# Designing a minibinder against an HI0074 family protein

The target is a bacterial nucleotidyltransferase substrate binding protein of the HI0074 family.

Target sequence: MTTPINTDHLQNTLRALETAYSMYQRAVEEQEPTTQEVLRMAIIKGFELAQEVSFRLIRRRLRDFGYGIRRLEATPVRELLRLAAQHSLLSIPEVERWFTYRDNRNSTAHDYGDAFVQQTLTLLPDFIRDAYALAERLRTGKTIVEDDL

Starting binder: MTEFTRRRFRELADQILQIAEQIEELARQNAAAGNLERGRDLAELADAIYRVLREPAAETAEDEEEEEEQ

Here is the predicted structure of the unmutated complex.
């Protein structure tokens, strides 16, 4: 085992995302459309940032298993997630959910269309839970023990 | 970290910075309108986002460089 991974940046990103989500829900209840619009943007981009930080930390942990930095940075995200599962950083059900999170990103436009926003909002609670669980594993060096399920 | 990955983080951070500035302006507008609680909450969210953005570039570059030097 090598040096523990610093997960503060990921956890701070997730806390900001949780706050934005909570305030968004309140803005919907209070019928405050300007606040809703700005917070939707924060949620969409916060969702993207939290994913990118997560992938960076997964790559960092995978170096402990002998993968080279250049290989890991050239590895597509879907294959990166499969490697994480091979080393018990993610369960198979978690990997399937992370595929969904990754696919639900608008990479070609800054248009916040209603369907895209609503799907992101639907995924957000599960994403935040999964990302915090990953952060804790990365912070502690613990992996998933399938026998304990 | 590659130049491609570093550039992608920078671009995302720039977009998020613009959003944080909008949240901060909205906070000021709410405070001026007498919506003090919402104004305060928005200002605190903007500060939390600025904190996140302040760390990514330095942490990414230095952490990656230190790890490569092992």
């Amino acid at each position: 085992m090598t040096t523990p991974i610093n997960t503060d940046h990921l956890q701070n990103t997730l806390r900001a995302l949780e706050t934005a989500y909570s305030m968004y829900q309140r803005a919907v209840e209070e019928q405050e459309p300007t606040t809703q619009e700005v917070l939707r943007m924060a949620i969409i981009k916060g969702f993207e940032l939290a994913q990118e930080v997560s992938f960076r930390l997964i790559r960092r942990r995978l170096r402990d298993f002998g993968y080279g930095i250049r290989r890991l940075e050239a590895t597509p995200v879907r294959e990166l997630l499969r490697l994480a599962a091979q080393h018990s950083l993610l369960s198979i059900p978690e990997v399937e959910r992370w595929f969904t999170y990754r696919d639900n990103r608008n990479s070609t436009a800054h248009d916040y269309g209603d369907a895209f926003v609503q799907q992101t909002l639907t995924l957000l609670p599960d994403f935040i839970r999964d990302a915090y669980a990953l952060a804790e594993r990365l912070r502690t060096g613990k992996t998933i023990v399938e026998d304990d399920l | 970290m590659t130049e491609f990955t570093r550039r992608r983080f920078r671009e995302l951070a720039d977009q998020i910075l613009q959003i944080a500035e909008q949240i901060e302006e909205l906070a000021r507008q709410n405070a001026a309108a007498g919506n003090l609680e919402r104004g305060r909450d928005l200002a605190e969210l903007a500060d939390a986002i600025y904190r996140v953005l302040r760390e990514p570039a330095a942490e990414t570059a230095e952490d990656e460089e230190e790890e490569e030097e092992q």

Every structure and outcome here is computed, so each verdict comes from a prediction and none from an experiment.

## The chain ends and the second helix

Trial 1. What happens if we change the binder's threonine 2 to serine, glutamate 67 to tyrosine and glutamine 70 to glutamate, all near the chain ends?

Prediction: Computed binding holds steady, so the starting design remains our reference. Thr2 rested against target Glu73, while Ser2 makes a backbone hydrogen bond to it. Tyr67 only grazes target Ile69, and Glu70 finds no lasting partner.

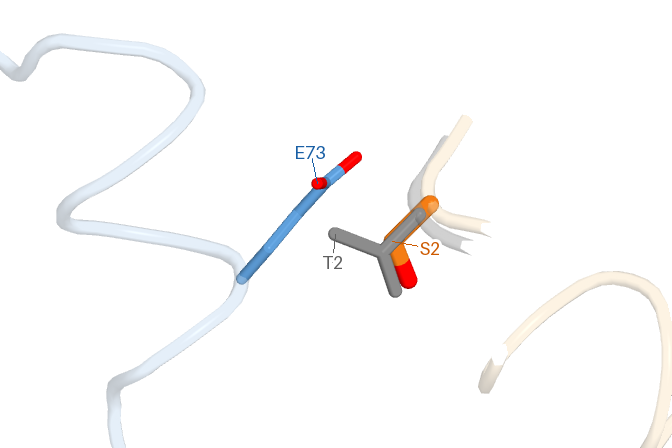
Threonine 2 to serine beside target Glu73, with the old side chain gray, the new one orange and target residues blue. In every panel, a dashed line is a polar contact in that particular model; a bond that most other predictions lack is treated as absent in the text.

Trial 2. In the second helix, what about glutamate 37 to arginine, glutamate 44 to asparagine and proline 56 to aspartate?

Prediction: This design outperforms the reference in silico and replaces it, carrying all three changes forward. Pro56 merely brushed target His9, whereas Asp56 hydrogen-bonds to it and forms a salt bridge with target Arg56. Binder Glu55 and Glu59 also gain polar contacts, with target His9 and Arg60 respectively. Arg37 sits near the like-charged target Arg26, and Asn44 has no steady contact. Acids plausibly suit this basic patch, but no single change can take the credit.

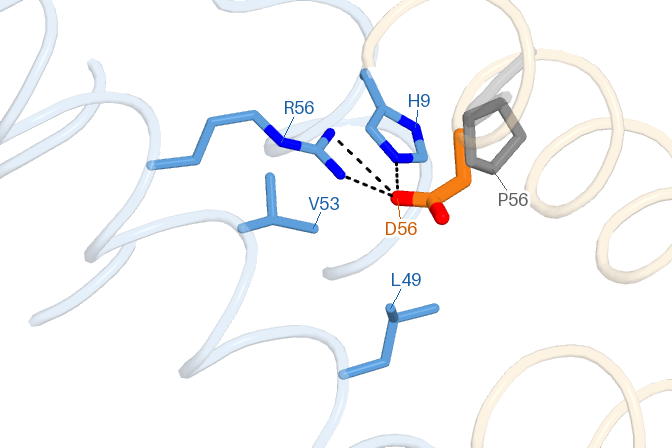
Proline 56 to aspartate, with target His9, Leu49, Val53 and Arg56.

Trial 3. Suppose we shorten two acids in that helix, glutamate 55 to aspartate and glutamate 59 to aspartate?

Prediction: The modelled interface is about as good as before, and the reference stands. Asp55 loses hydrogen bonds to target His9 and Asn12, while Asp59 pairs with target Arg56 as well as Arg60. Gains and losses may cancel.

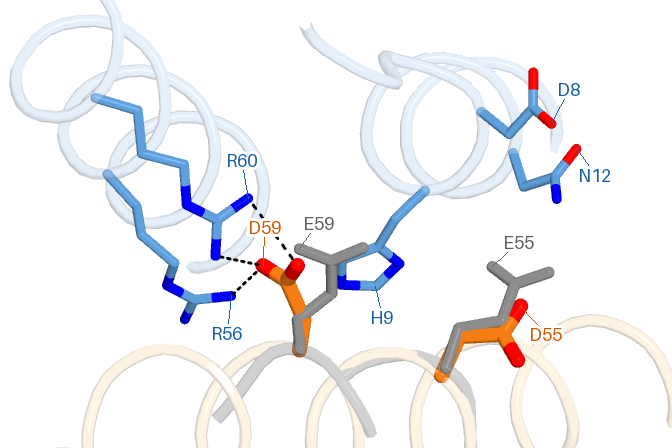
Glutamate 55 to aspartate and glutamate 59 to aspartate, with target Asp8, His9, Asn12, Arg56 and Arg60.

Trial 4. What follows from arginine 37 to glutamate together with aspartate 56 to asparagine?

Prediction: The two designs tie, and neither change is kept. Neutral Asn56 gives up the hydrogen bond to target His9 and the salt bridge to target Arg56, while Glu37 removes the like-charge encounter with target Arg26. Either these offset each other, or the charge on binder Asp56 matters less than its contacts suggest.

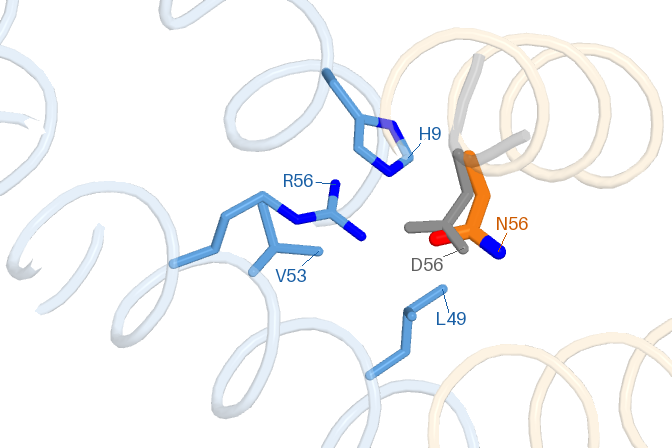
Aspartate 56 to asparagine, with target His9, Leu49, Val53 and Arg56.

## The first helix and the patch around target Arg60

Trial 5. How does the binder respond to methionine 1 to leucine at its tip and arginine 8 to asparagine in the first helix?

Prediction: Computed binding barely moves. Leu1 trades a glancing contact with target Glu73 for packing on target Pro76. Arg8 paired with target Glu52 but also lay near target Arg105, so Asn8 may shed an attraction and a repulsion together.

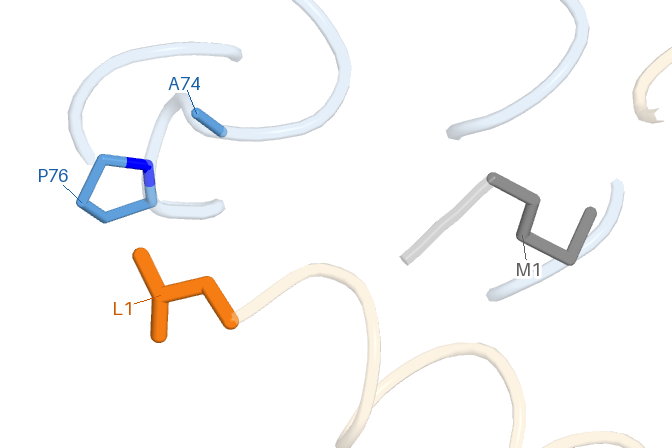
Methionine 1 to leucine, with the old binder laid onto the new pose and target Ala74 and Pro76 drawn.

Trial 6. Across both helices, what do glutamine 15 to histidine, arginine 51 to histidine and glutamate 59 to arginine do?

Prediction: The combination is predicted to weaken binding and is dropped. His15 still lies against target Lys45 but lacks glutamine's hydrogen bond. Arg59 loses the salt bridge to target Arg60 and brings positive charge to a basic patch. Position 51 only skims target Asn12 either way. Both lost bonds are possible causes.

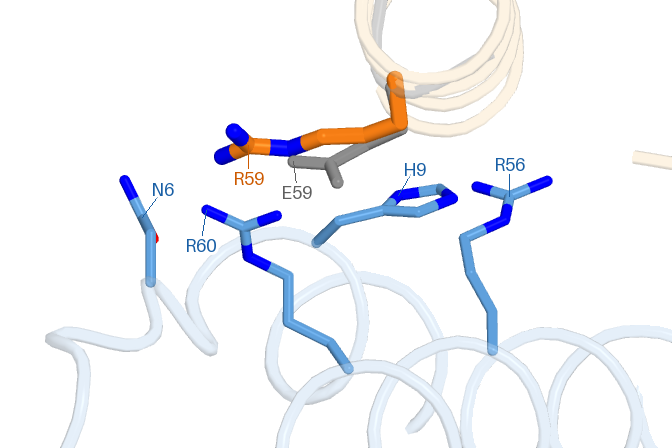
Glutamate 59 to arginine, with target Asn6, His9, Arg56 and Arg60.

Trial 7. And methionine 1 to valine with arginine 8 to glutamine?

Prediction: The result is level with the reference. Neither new residue holds a target contact, though binder Phe4 now leans on target Glu52. Again, the Arg8 salt bridge looks dispensable.

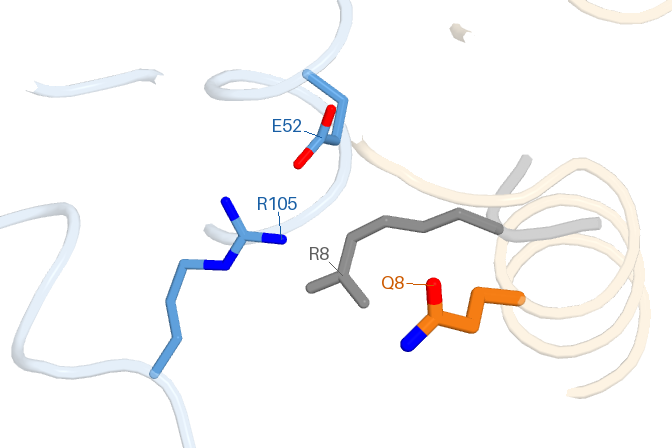
Arginine 8 to glutamine, with target Glu52 and Arg105.

Trial 8. What if isoleucine 16 to threonine, in the first helix, accompanies glutamate 59 to aspartate?

Prediction: No clear difference emerges. Ile16 packed against target Lys45 and Leu49, while the smaller, polar Thr16 hardly reaches the lysine. Asp59 again engages target Arg56 and Arg60, which might compensate.

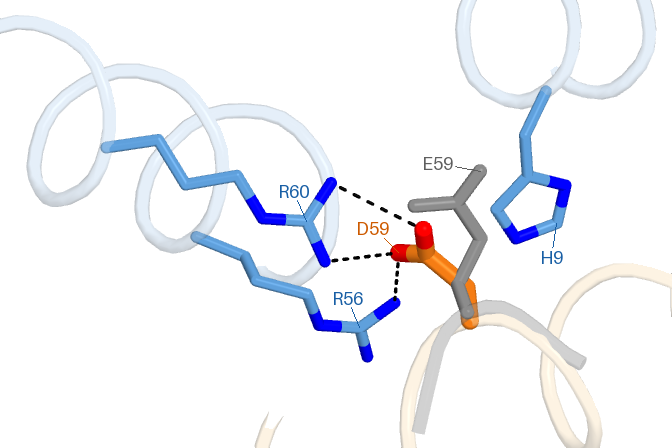
Glutamate 59 to aspartate, with target His9, Arg56 and Arg60.

Trial 9. Where do threonine 2 to serine and glutamate 59 to lysine leave us?

Prediction: Computed binding is essentially unchanged. Ser2 loosens its contact with target Glu73, and both Lys59 and binder Asp63 lack the reference's salt bridges to target Arg60. Since lysine is tolerated here, charge reversal at 59 seems insufficient to explain trial 6.

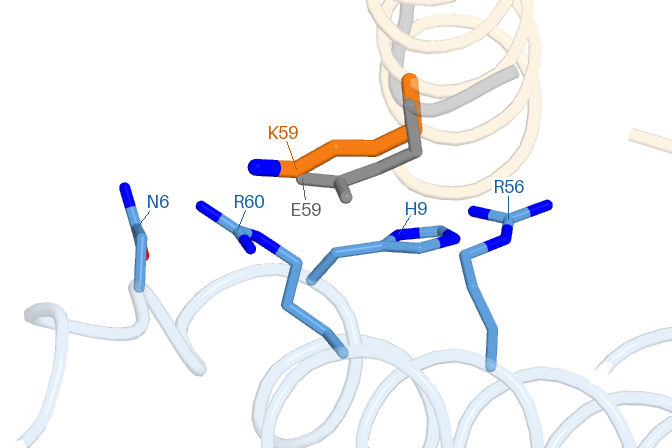
Glutamate 59 to lysine, with target Asn6, His9, Arg56 and Arg60.

## The hydrophobic face and the binder's tail

Trial 10. What comes of isoleucine 23 to tryptophan in the first helix, with aspartate 41 to isoleucine and glutamate 67 to tyrosine in the second?

Prediction: The modelled interface deteriorates sharply, and the binder can no longer be placed with confidence. In the reference, Ile23 sits against target Val38, Asp41 against target Met23, and Glu67 against target Ile69. Tyr67 was tolerated in trial 1, so suspicion falls on the bulky tryptophan or the loss of Asp41, but there are no reliable new contacts to check.

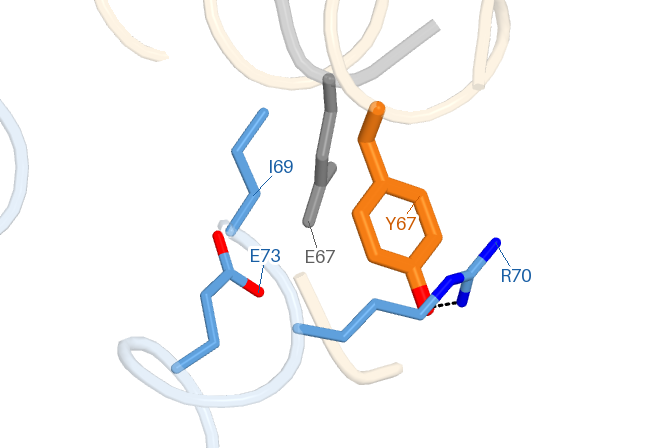
Glutamate 67 to tyrosine, with target Ile69, Arg70 and Glu73.

Trial 11. How about only glutamate 67 to tyrosine and glutamine 70 to glutamate, in the tail?

Prediction: The pair is predicted to strengthen binding, and this design becomes the reference. Glu67 lay near the like-charged target Glu73. Tyr67 removes that repulsion, packs against target Ile69, Arg70 and Glu73, and hydrogen-bonds to that arginine. Where Gln70 made only fleeting contact, Glu70 settles against target Gly68 and Ile69 and bonds to the backbone of target Ile69 and Arg70.

Both changes appeared without benefit in trial 1, alongside Ser2. Perhaps the trial 2 changes have since positioned the tail to make use of them.

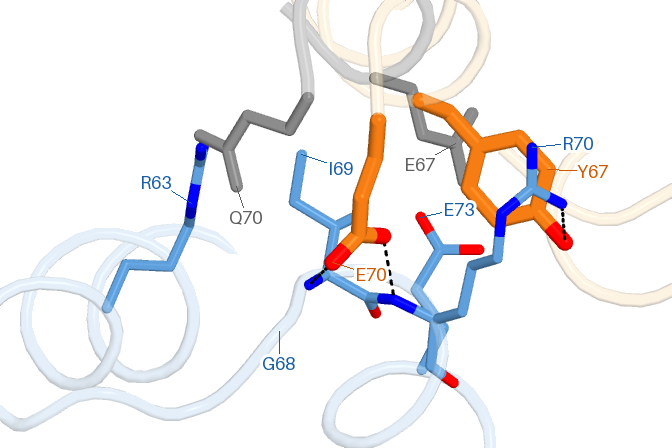
Glutamate 67 to tyrosine and glutamine 70 to glutamate, with target Arg63, Gly68, Ile69, Arg70 and Glu73.

## Along the flanks of both helices

Trial 12. What if the second helix turns more hydrophobic, through glutamate 59 to methionine and threonine 60 to valine?

Prediction: The design matches the reference. Met59 exchanges the salt bridge with target Arg60 for broader packing that includes target Val53 and Leu57. Val60 loses threonine's hydrogen bond to target Arg56. Nonpolar contact may be substituting for polar bonds.

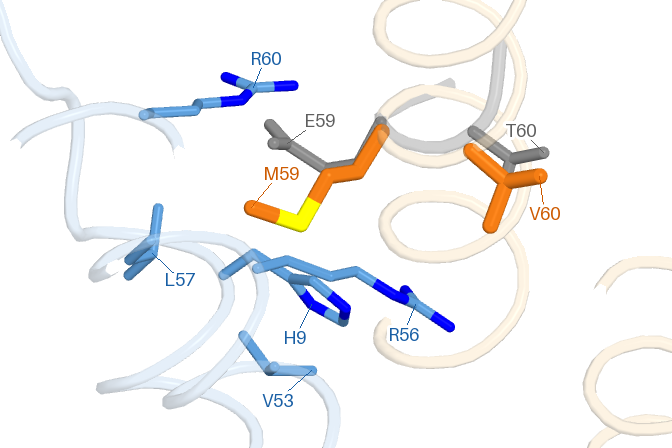
Glutamate 59 to methionine and threonine 60 to valine, with target His9, Val53, Arg56, Leu57 and Arg60.

Trial 13. What is the effect of threonine 2 to serine, glutamine 22 to arginine in the first helix and glutamate 68 to alanine in the tail?

Prediction: The modelled interface neither improves nor deteriorates. Ser2 adds a hydrogen bond to target Glu73. Arg22 lies against target Met41, which glutamine only brushed, but binder Leu26 slips off target Val38. Position 68 has no steady partner in either form.

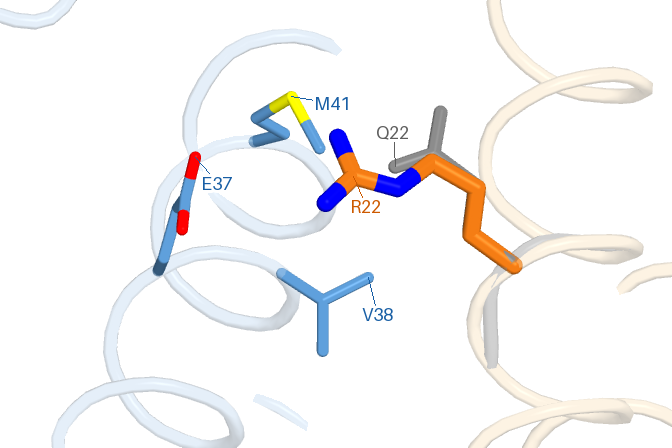
Glutamine 22 to arginine, with target Glu37, Val38 and Met41.

Trial 14. Now consider threonine 2 to serine, phenylalanine 9 to alanine in the first helix and glutamate 69 to alanine in the tail. What happens?

Prediction: Computed binding stays about the same. Ala9 loses the ring's packing on target Glu52 and Arg56, Ser2 loses the backbone bond to target Glu73, and position 69 remains unengaged. The contacts do not explain why these losses cost so little.

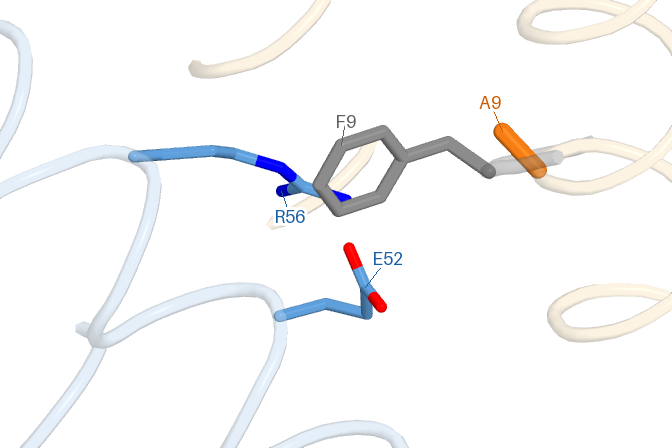
Phenylalanine 9 to alanine, with target Glu52 and Arg56.

Trial 15. How do methionine 1 to histidine, glutamine 22 to phenylalanine and, late in the second helix, glutamate 66 to isoleucine fare?

Prediction: They perform on a par with the reference. Phe22 packs against target Val38 and Met41. Ile66 swaps a salt bridge with target Arg63 for nonpolar contact with target Arg60, Arg63 and Ile69, while His1 holds nothing. More packing need not mean stronger predicted binding.

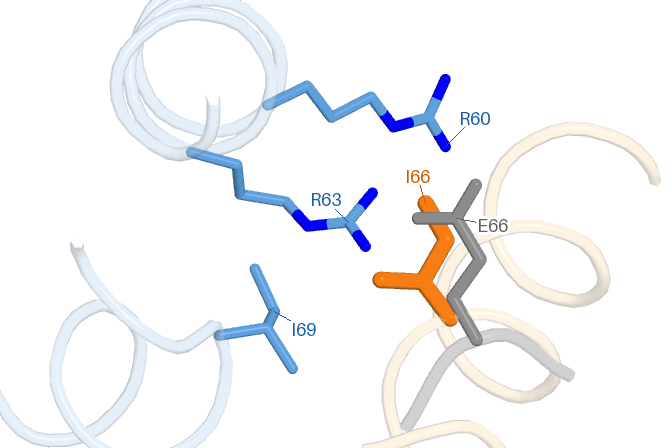
Glutamate 66 to isoleucine, with target Arg60, Arg63 and Ile69.

Trial 16. What about arginine 8 to lysine, glutamate 59 to serine and glutamate 66 to serine?

Prediction: Neither design has the edge. Lys8 keeps the salt bridge to target Glu52 without crowding target Arg105. The serines give up salt bridges to target Arg60 and Arg63, though Ser59 hydrogen-bonds to target Arg56 and Arg60, perhaps softening the loss.

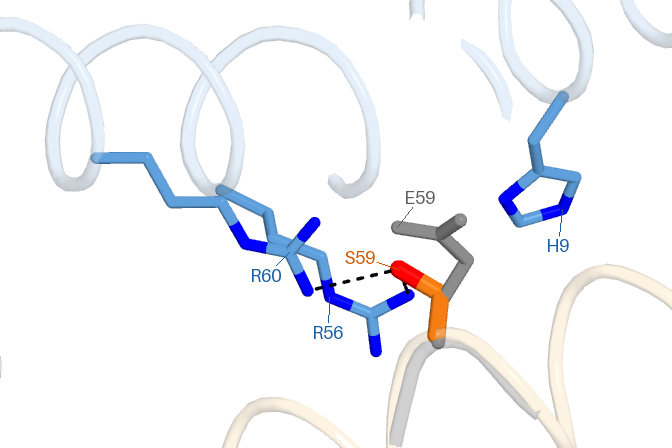
Glutamate 59 to serine, with target His9, Arg56 and Arg60.

Trial 17. What do we get from alanine 31 to threonine, in the first helix, with glutamate 68 to alanine?

Prediction: Computed binding is flat. Neither position holds a target contact before or after, which probably explains the indifference.

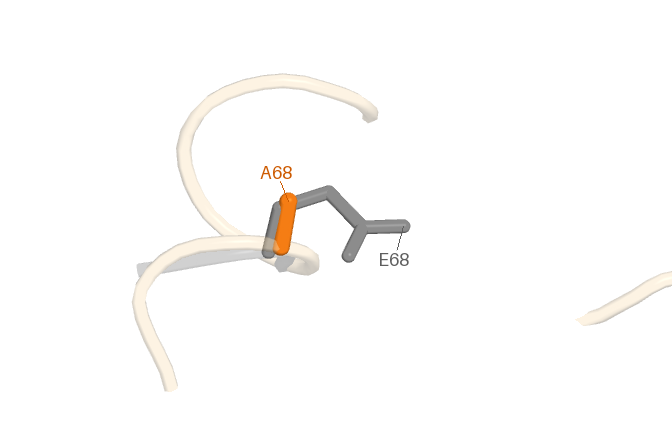
Glutamate 68 to alanine, with no target residue close enough to draw.

Trial 18. What do threonine 2 to serine and glutamine 22 to arginine do on their own?

Prediction: They draw even with the reference. As in trial 13, Ser2 gains a hydrogen bond to target Glu73 and Arg22 meets target Met41, while binder Leu26 loses target Val38. The exchange appears to net nothing.

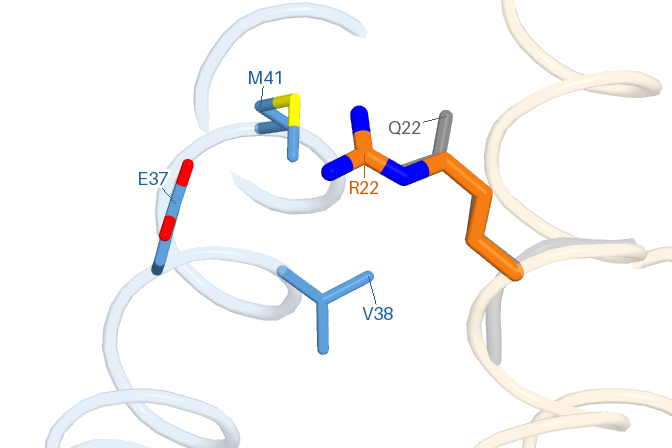
Glutamine 22 to arginine, with target Glu37, Val38 and Met41.

## The interface as a whole

The best design is that of trial 11. It outperforms the start in silico, has a confidently modelled interface, and carries Arg37, Asn44, Asp56, Tyr67 and Glu70.

Final binder: MTEFTRRRFRELADQILQIAEQIEELARQNAAAGNLRRGRDLANLADAIYRVLREDAAETAEDEEEYEEE

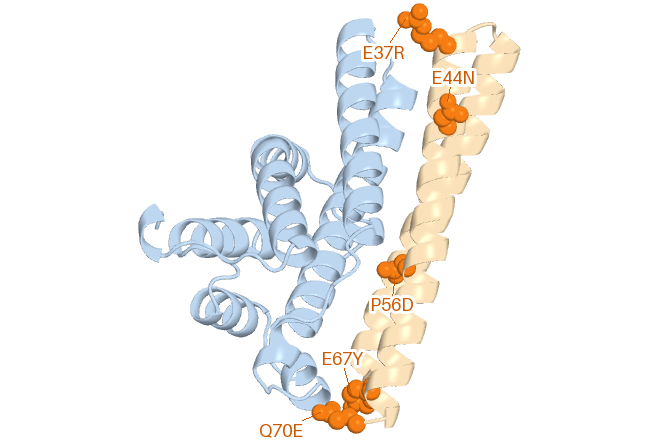
The final complex, with the target pale blue, the binder pale orange and side chains that differ from the start as orange spheres.

What does this target want from a binder? The predictions favor an aliphatic face, with binder Leu12, Ile16, Ile19, Ile23 and Leu26 along the target helix from Thr34 to Leu49, and binder Leu42 and Leu45 around target Met23. Most of these were never varied, so their importance is inferred from contacts.

They also favor polar, largely acidic side chains at binder positions 55, 56, 59, 62, 63 and 66, facing target His9, Arg56, Arg60 and Arg63, although the individual salt bridges tested appear replaceable. With that helix in place, they favor Tyr67 and Glu70 together against the target stretch from Gly68 to Glu73. Binder positions 1, 2, 8, 9 and 22 tolerate the substitutions tried, without predicted gain.

The predictions argue against combining Trp23 with Ile41 and, less strongly, against combining His15, His51 and Arg59. The safer choice is to keep a compact hydrophobic side chain at binder position 23, aspartate at 41, and the hydrogen bond from binder Gln15 to target Lys45.